The target is small ribosomal subunit protein uS17 from the Parcubacteria group.

Target sequence: MKNTKESQSTTVKSTAKKRQFTGVVESVSESKTIRVRVKTQKMHKKYRKQYTESTKYAVHDEKEQAIIGNTVVFEECRPLSKSKRWRLISVIS

Starting antibody Fv: VH: EVQLVQSGAEVKKPGSSVKVSCKASGGSIRNAEISWVRQAPGQGLEWMGAIILLVDKTNYAQKFQGRVTITADESTSTAYMELSSLRSEDTAVYYCARRELFIPGPEYWGQGTLVTVSS VL: NFMLTQPHSVSESPGKTVTISCTRSSGSIGSQHVQWYQQRPGSAPTTVIYENDKRASGVPDRFSGSIDSSSNSASLTISGLKTEDEADYYCQSVDKKTAEAIFGGGTKLTVL

Predicted complex (target, then binder):
């Protein structure tokens, strides 16, 4: 399992069946839903070069504790809606 | 190590504007939050606002809404704070501070810029 | 916005322990992280504590931060005081409703 200090995100994989991501809150406009941007470095299989990819996730924030610009950890959960299968674990900064 | 180098001291007349720059060394400011904080002589720290380029958000303290503009230029790794309609009570040292968005850690502060507003 | 209230000044002898309080006027102290900054005369502030209780790099372990929900406050504790600890200290948190950073009024620490 690799934590990368120089990348835009940290991915933590767990043997407890739930994937976790770290990202930055981009939007809080929906009730109990935050939009989180995650950046990862990936290896292009054909060219064997690293590149940065960013993905937005819809994350459930039950207590509405996060604000835009927070760095958060969220994890996979059972779908709460057709597009929301992630929940907020903590606000780390 | 991240360093923030601010523009030099300025003397301004009431009613004019000032624009202070904050250049970051050691990497892009896109993945950082740049905040502006001022300190009047003998007084405490006062937050003015912040910019996060990654998510295109700028936030201002209510006290300064309408007088302050915070911008950034990613290509030069430089943030700017412009304060308009200057008054004598705007005499202060103006600081920028940087927080990394993806790496938990402390904020790092610039050296400060003295702005003196006098007739 | 809420206010963060600090004592205006505190003093203590070298080798002793001092605690600087930071009381939040409304909303929970635990709702957002608290930072602590040190500012020596004529210098820019530097971070000593971030995320309530984490020391910035190079900060001695005699500096510690904590929060207390019952008093709705944060505390900076400095044990084994040295004369070089003489400085102004500021707490800071964020108002969740406005996303504004709020500073305490500052505390002048004198080491006698």
């Amino acid at each position: 399992m690799k934590n990368t200090k120089e990348s835009q995100s940290t991915t933590v994989k767990s043997t407890a069946k739930k994937r976790q991501f770290t990202g930055v809150v981009e939007s809080v406009s929906e009730s109990k839903t935050i939009r989180v941007r995650v950046k990862t470095q990936k290896m292009h299989k054909k060219y064997r070069k690293q590149y940065t990819e960013s993905t937005k996730y819809a994350v459930h924030d039950e207590k509405e504790q996060a604000i835009i610009g927070n760095t958060v950890v969220f994890e996979e959960c059972r779908p709460l809606s057709k597009s929301k299968r992630w929940r907020l674990i903590s606000v780390i900064s | 190590e991240v360093q923030l180098v601010q523009s030099g001291a300025e003397v301004k007349k009431p009613g004019s504007s000032v624009k202070v720059s904050c250049k970051a060394s050691g990497g892009s400011i896109r993945n950082a939050e740049i905040s502006w904080v001022r300190q009047a002589p003998g007084q405490g720290l006062e937050w003015m606002g912040a910019i996060i380029l990654l998510v295109d958000k700028t936030n201002y303290a209510q006290k300064f809404q309408g007088r302050v503009t915070i911008t950034a230029d990613e290509s030069t790794s430089t943030a700017y704070m412009e304060l308009s309609s200057l008054r004598s009570e705007d005499t202060a040292v103006y600081y920028c501070a940087r927080r990394e968005l993806f790496i938990p850690g402390p904020e790092y502060w610039g050296q400060g810029t003295l702005v003196t507003v006098s007739s | 916005n809420f206010m963060l209230t600090q004592p205006h000044s505190v003093s203590e002898s070298p080798g002793k322990t001092v605690t600087i309080s930071c009381t939040r006027s409304s909303g929970s102290i635990g709702s957002q992280h608290v930072q602590w900054y040190q500012q020596r005369p004529g210098s820019a502030p530097t971070t000593v504590i971030y995320e309530n209780d984490k020391r910035a790099s190079g900060v001695p372990d005699r500096f510690s931060g904590s929060i207390d929900s019952s008093s709705n406050s944060a505390s900076l504790t400095i044990s084994g005081l040295k004369t070089e600890d003489e400085a102004d200290y500021y707490c800071q948190s964020v108002d969740k409703k406005t996303a504004e950073a709020i500073f305490g009024g500052g505390t002048k620490l004198t080491v006698l």

All structures and binding outcomes here are computed predictions, and none comes from an experiment.

## Round 1: H:Leu101Met

H:Leu101Met, in CDR-H3, leaves predicted affinity about level (H: and L: mark the binder's heavy and light chains, target residues have no prefix, and each chain is numbered sequentially). Like leucine, methionine rests on Val24 and hydrogen-bonds through its backbone to Thr71. It also reaches Gly69, while several contacts elsewhere come and go. Either flexible hydrophobic side chain seems to serve, and the starting design remains the incumbent, the best so far.

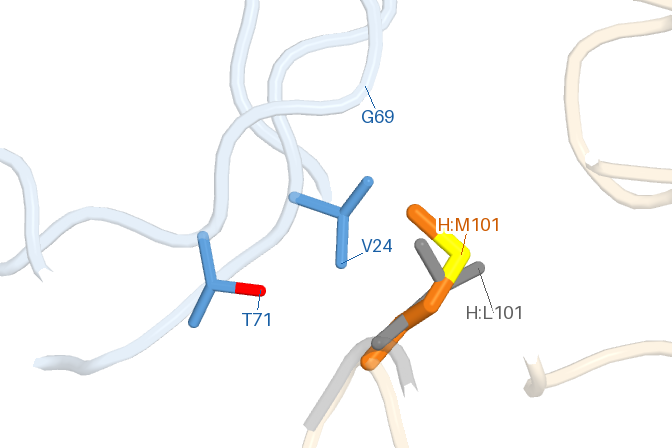
H:Leu101Met with target Val24, Gly69 and Thr71, showing the old side chain in gray, the new in orange and the target in blue. These views use one predicted model apiece and draw its polar contacts as dashes; the description keeps to bonds found in a majority of the models.

## Round 2: H:Val55Tyr

Predicted affinity falls with H:Val55Tyr in CDR-H2. Valine lies against Glu26, whereas the tyrosine variant cannot be placed reliably on the target. A large aromatic ring may not fit where a compact aliphatic group does. Valine stays.

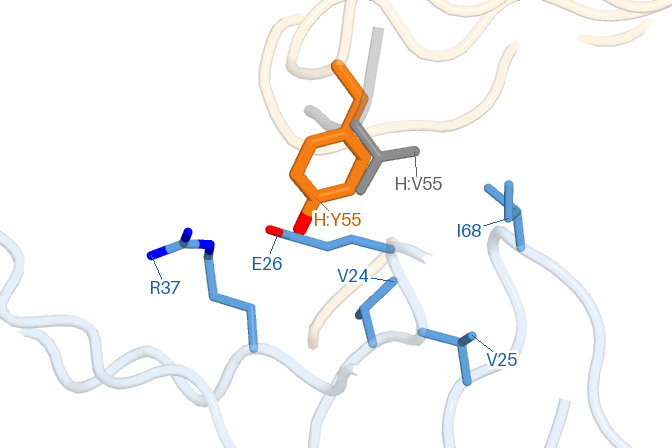
H:Val55Tyr with target Val24, Val25, Glu26, Arg37 and Ile68.

## Round 3: H:Arg99Gln

The CDR-H3 substitution H:Arg99Gln is predicted to impair binding. Arginine hydrogen-bonds to Ser93 and the backbone of Gly69. With glutamine the binding geometry is uncertain, but a shorter, uncharged side chain plausibly cannot span both partners. The incumbent keeps arginine.

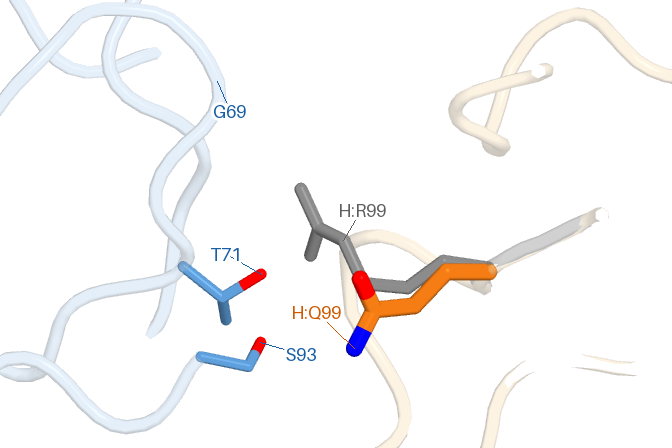
H:Arg99Gln laid onto the incumbent's pose, with target Gly69, Thr71 and Ser93.

## Round 4: H:Phe102Thr

H:Phe102Thr, also in CDR-H3, is inferior by the score and is set aside. The phenyl ring covers Val24 and Lys39. Small, polar threonine probably cannot replace that nonpolar surface, although the variant yields no dependable model of the complex to confirm this.

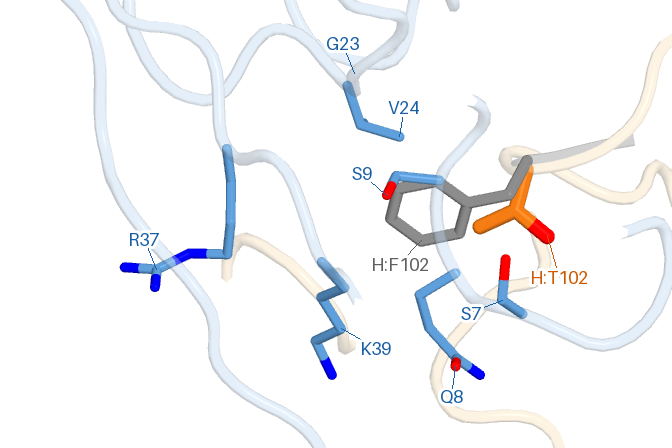
H:Phe102Thr overlaid on the incumbent's pose, with target residues including Gly23, Val24, Arg37 and Lys39.

## Round 5: H:Leu54Glu

With H:Leu54Glu in CDR-H2, predicted affinity rises. Leucine sits against Val24 and Arg37. Glutamate gives up Val24, stays against Arg37 and forms salt bridges with both Arg37 and Lys39. Pairing an acid with this basic patch is the likely source of the gain.

Nearby, H:Asn31 gains a hydrogen bond to Lys39, H:Val55 meets Ile68, and H:Lys57 bonds to the Ile68 backbone. This variant becomes the incumbent.

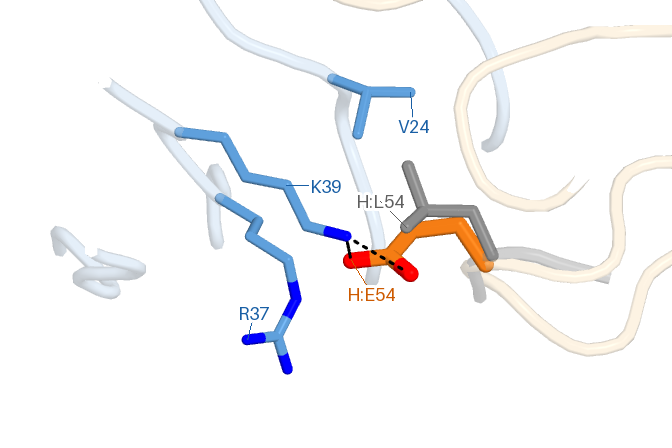
H:Leu54Glu with target Val24, Arg37 and Lys39.

## Round 6: H:Val55Ile

H:Val55Ile, at the next CDR-H2 position, is predicted to improve binding. Valine contacts Glu26 and Ile68 in the incumbent, while isoleucine contacts Glu26 and Val24. H:Lys57 loses its bond to the Ile68 backbone, and H:Phe102 its contact with Arg37.

One extra carbon may help cover Val24, which H:Glu54 no longer touches. Read alongside the tyrosine result, this suggests room for modest aliphatic growth but not for a bulky ring. Isoleucine is carried forward.

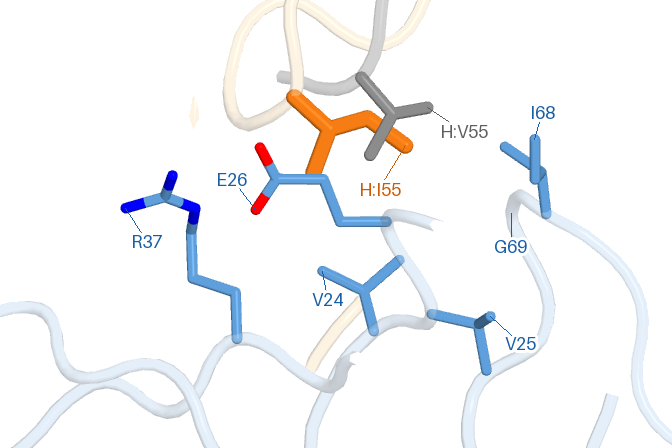
H:Val55Ile with target Val24, Val25, Glu26, Arg37, Ile68 and Gly69.

## Round 7: L:His33Pro

The predicted effect of L:His33Pro, in CDR-L1, is positive. Histidine leans on Ile92 and hydrogen-bonds to the backbones of Val91 and Ile92. Proline makes neither bond, but its ring nestles against Val91, Ile92 and Ser93. A close nonpolar fit to the target's last strand appears to be worth more than those bonds, and proline may also stiffen the loop. The substitution joins the incumbent.

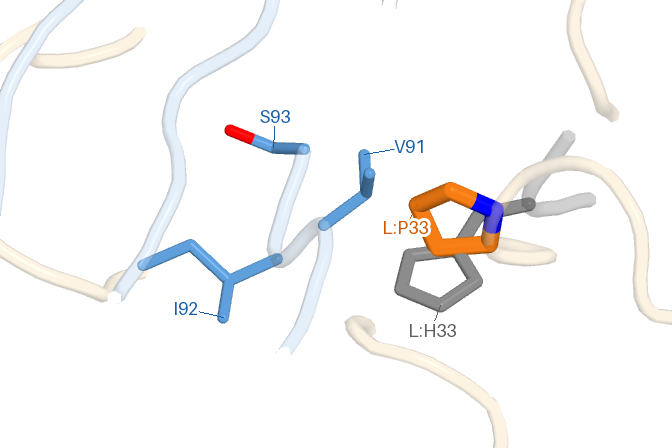
L:His33Pro with target Val91, Ile92 and Ser93.

## Round 8: L:Gly30Ala

L:Gly30Ala, in CDR-L1, makes little difference to predicted affinity. Glycine and alanine both only graze Gln65, so the added methyl group seems to find nothing to bury against. Glycine is retained.

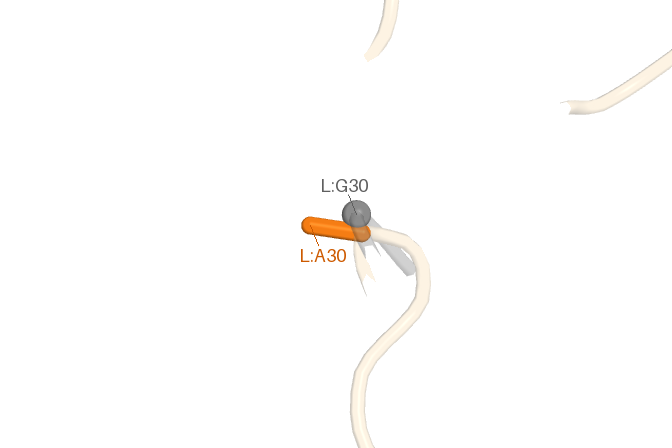
L:Gly30Ala, with no target residue near enough to draw.

## Round 9: H:Leu101Phe

Predicted affinity falls sharply with H:Leu101Phe in CDR-H3. Phenylalanine keeps both the packing against Val24 and the bond from its own backbone to Thr71, so the contacts do not explain the loss. Since methionine is tolerated, one possibility is that a wide, rigid ring strains a space that a flexible chain can adapt to. Leucine stays.

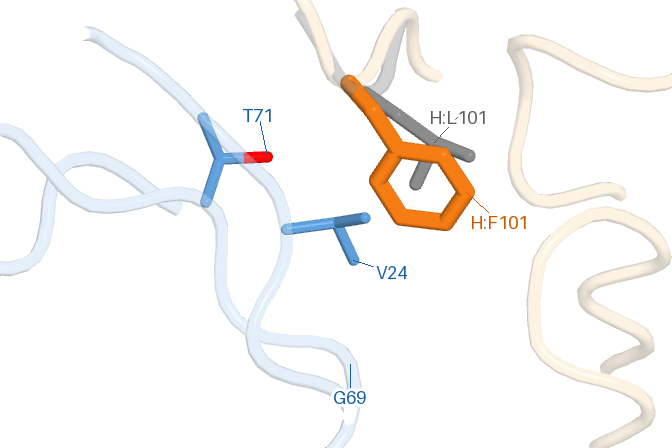
H:Leu101Phe with target Val24, Gly69 and Thr71.

## Round 10: L:Val94Trp

In CDR-L3, L:Val94Trp roughly ties with the incumbent by the score. Valine only brushes Ile67, while tryptophan lies against Ile67 and Ser93. The L:Ser31 backbone also gains a hydrogen bond to Gln65, and L:Lys96 settles against Glu64. These added contacts bring no predicted advantage, and the substitution is not kept.

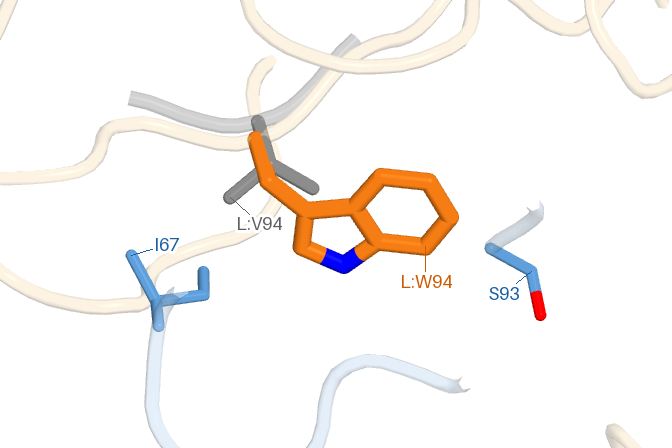
L:Val94Trp with target Ile67 and Ser93.

## Round 11: L:Lys96Pro

The predicted effect of L:Lys96Pro in CDR-L3 is about neutral. Lysine bonds to the Glu64 backbone and runs along Gln65 and Ile67, whereas proline keeps just a glancing contact with Ile67. The lysine's contacts with this target loop may be worth little, or a new bond from the L:Ser31 backbone to Gln65 may compensate. The incumbent stands.

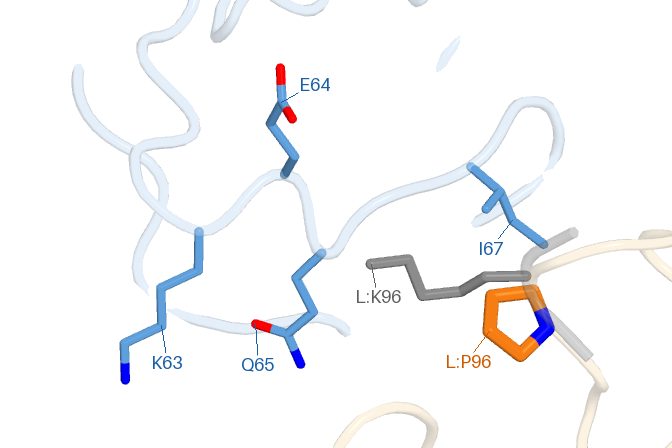
L:Lys96Pro with target Lys63, Glu64, Gln65 and Ile67.

## Round 12: H:Asn31Met

Predicted affinity holds roughly steady with H:Asn31Met in CDR-H1. A hydrogen bond to Lys39 gives way to packing against the same residue, and the L:Ser31 backbone again bonds to Gln65. Lysine offers both a charged tip and a hydrocarbon stem, so the exchange may be an even one. Asparagine remains.

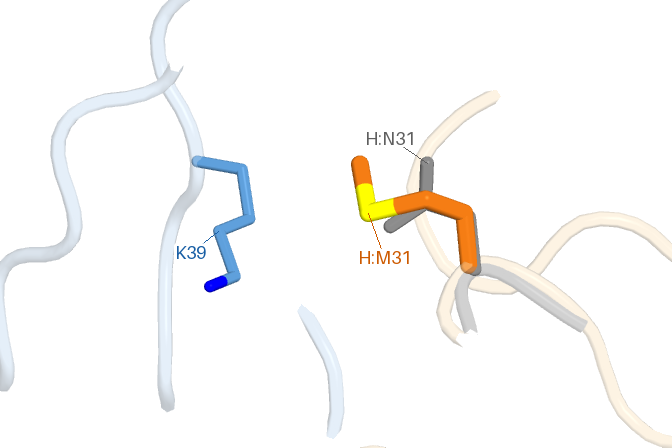
H:Asn31Met with target Lys39.

## Round 13: H:Ile103Thr

H:Ile103Thr, in CDR-H3, is predicted neither to help nor to hurt appreciably. Both side chains merely skim Thr22, which probably explains why added polarity matters so little here. The incumbent is unchanged.

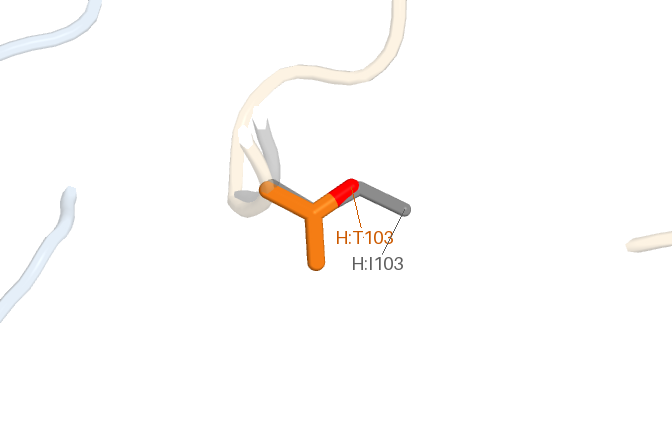
H:Ile103Thr, with no target residue within drawing range.

## Round 14: H:Lys57Arg

By the score, H:Lys57Arg in CDR-H2 is on a par with the incumbent. Each residue rests against Ile68, and arginine's guanidinium group picks up no new hydrogen bond to the target. The two long, basic side chains look interchangeable, and lysine stays.

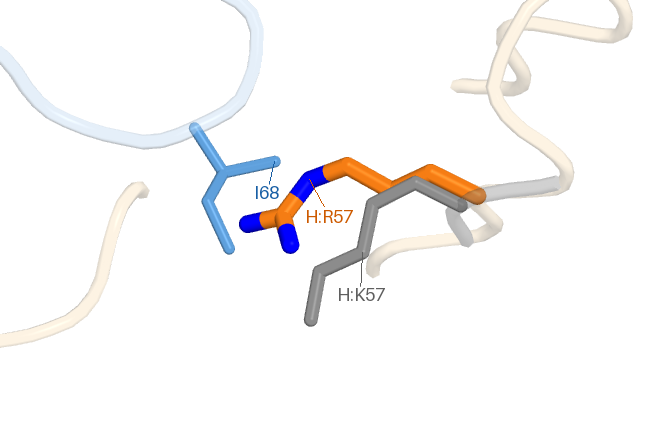
H:Lys57Arg with target Ile68.

## Round 15: L:Lys96Val

L:Lys96Val, in CDR-L3, hardly moves predicted affinity and is not adopted. Valine keeps the Ile67 contact but loses Gln65 and the bond to the Glu64 backbone, while H:Phe102 comes away from Gly23. With proline also tolerated, the simplest reading is that lysine's hydrogen bond contributes little.

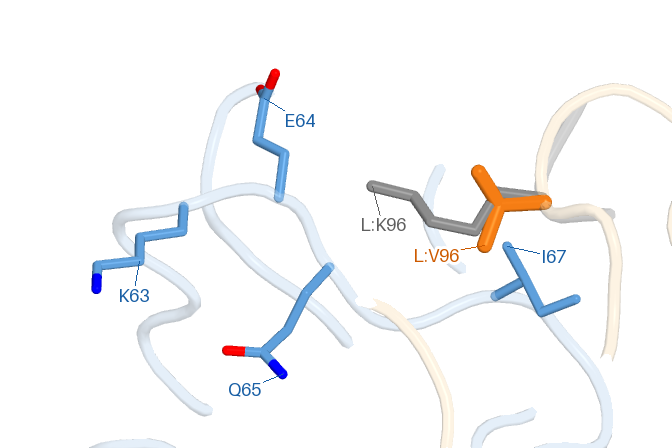
L:Lys96Val with target Lys63, Glu64, Gln65 and Ile67.

## Round 16: L:Val94Tyr

No clear change in predicted binding follows L:Val94Tyr in CDR-L3. Tyrosine, like valine, scarcely reaches Ile67, and it adds only a faint touch on Ser93. Elsewhere, L:Gln32 meets Ile67 and the L:Ser31 backbone bonds to Gln65. As with tryptophan, the site seems to accept a ring without rewarding it, so valine remains.

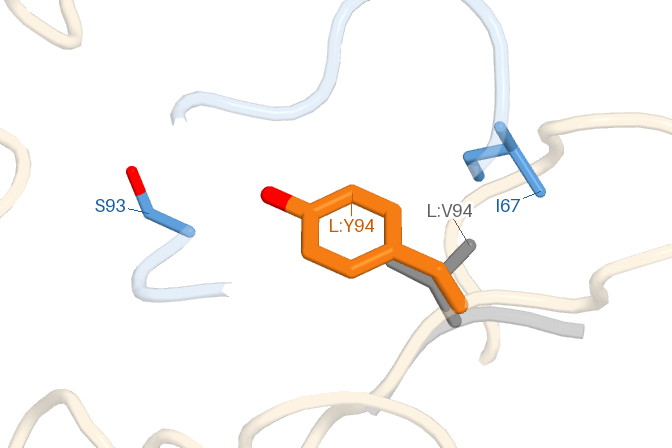
L:Val94Tyr with target Ile67 and Ser93.

## Round 17: H:Leu101Ile

H:Leu101Ile, in CDR-H3, has an essentially neutral predicted effect. Isoleucine preserves the Val24 contact and the bond from its backbone to Thr71, while neighbouring H:Phe102 trades Gly23 for Arg37. Leucine, methionine and isoleucine thus perform alike, suggesting that branching matters less here than avoiding a ring. The incumbent keeps leucine.

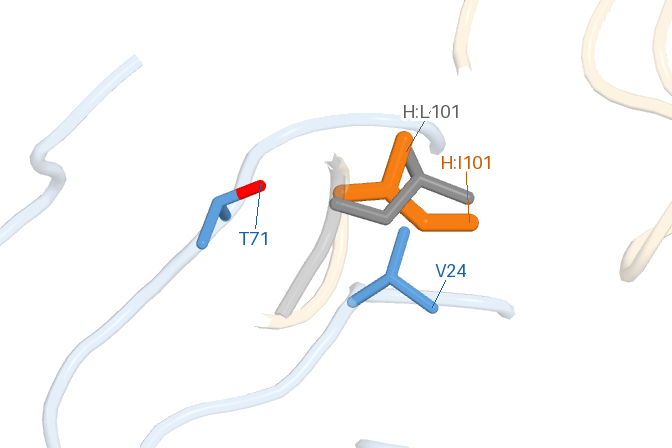
H:Leu101Ile with target Val24 and Thr71.

## The final design

The best design is the incumbent from round 7, carrying H:Leu54Glu, H:Val55Ile and L:His33Pro. Its predicted binding is far better than that of the start, and its interface is modelled with confidence.

Final sequence: VH: EVQLVQSGAEVKKPGSSVKVSCKASGGSIRNAEISWVRQAPGQGLEWMGAIILEIDKTNYAQKFQGRVTITADESTSTAYMELSSLRSEDTAVYYCARRELFIPGPEYWGQGTLVTVSS VL: NFMLTQPHSVSESPGKTVTISCTRSSGSIGSQPVQWYQQRPGSAPTTVIYENDKRASGVPDRFSGSIDSSSNSASLTISGLKTEDEADYYCQSVDKKTAEAIFGGGTKLTVL

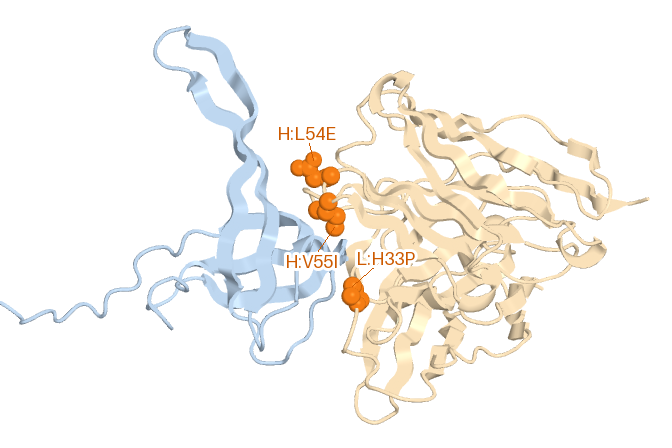
The whole final complex, with the target in pale blue, the binder in pale orange and the side chains that differ from the start as orange spheres.

## What this target wants from a binder

The predictions favor hydrophobic cover over target Val24, next to an acidic partner for Arg37 and Lys39. The cover comes from H:Ile55, a medium-sized nonaromatic residue at H:101 and the ring of H:Phe102, while H:Glu54 supplies the salt bridges.

They also favor the long reach of H:Arg99, which in the final model hydrogen-bonds to Thr71, Ser93 and the Gly69 backbone, and the compact, nonpolar L:Pro33 against target Val91 to Ser93.

The substitutions tried at H:31, H:57, H:103, L:30, L:94 and L:96 leave predicted affinity about the same, even when they add contacts. The choices to avoid, by these predictions, are tyrosine at H:55, glutamine at H:99, threonine at H:102 and, above all, phenylalanine at H:101.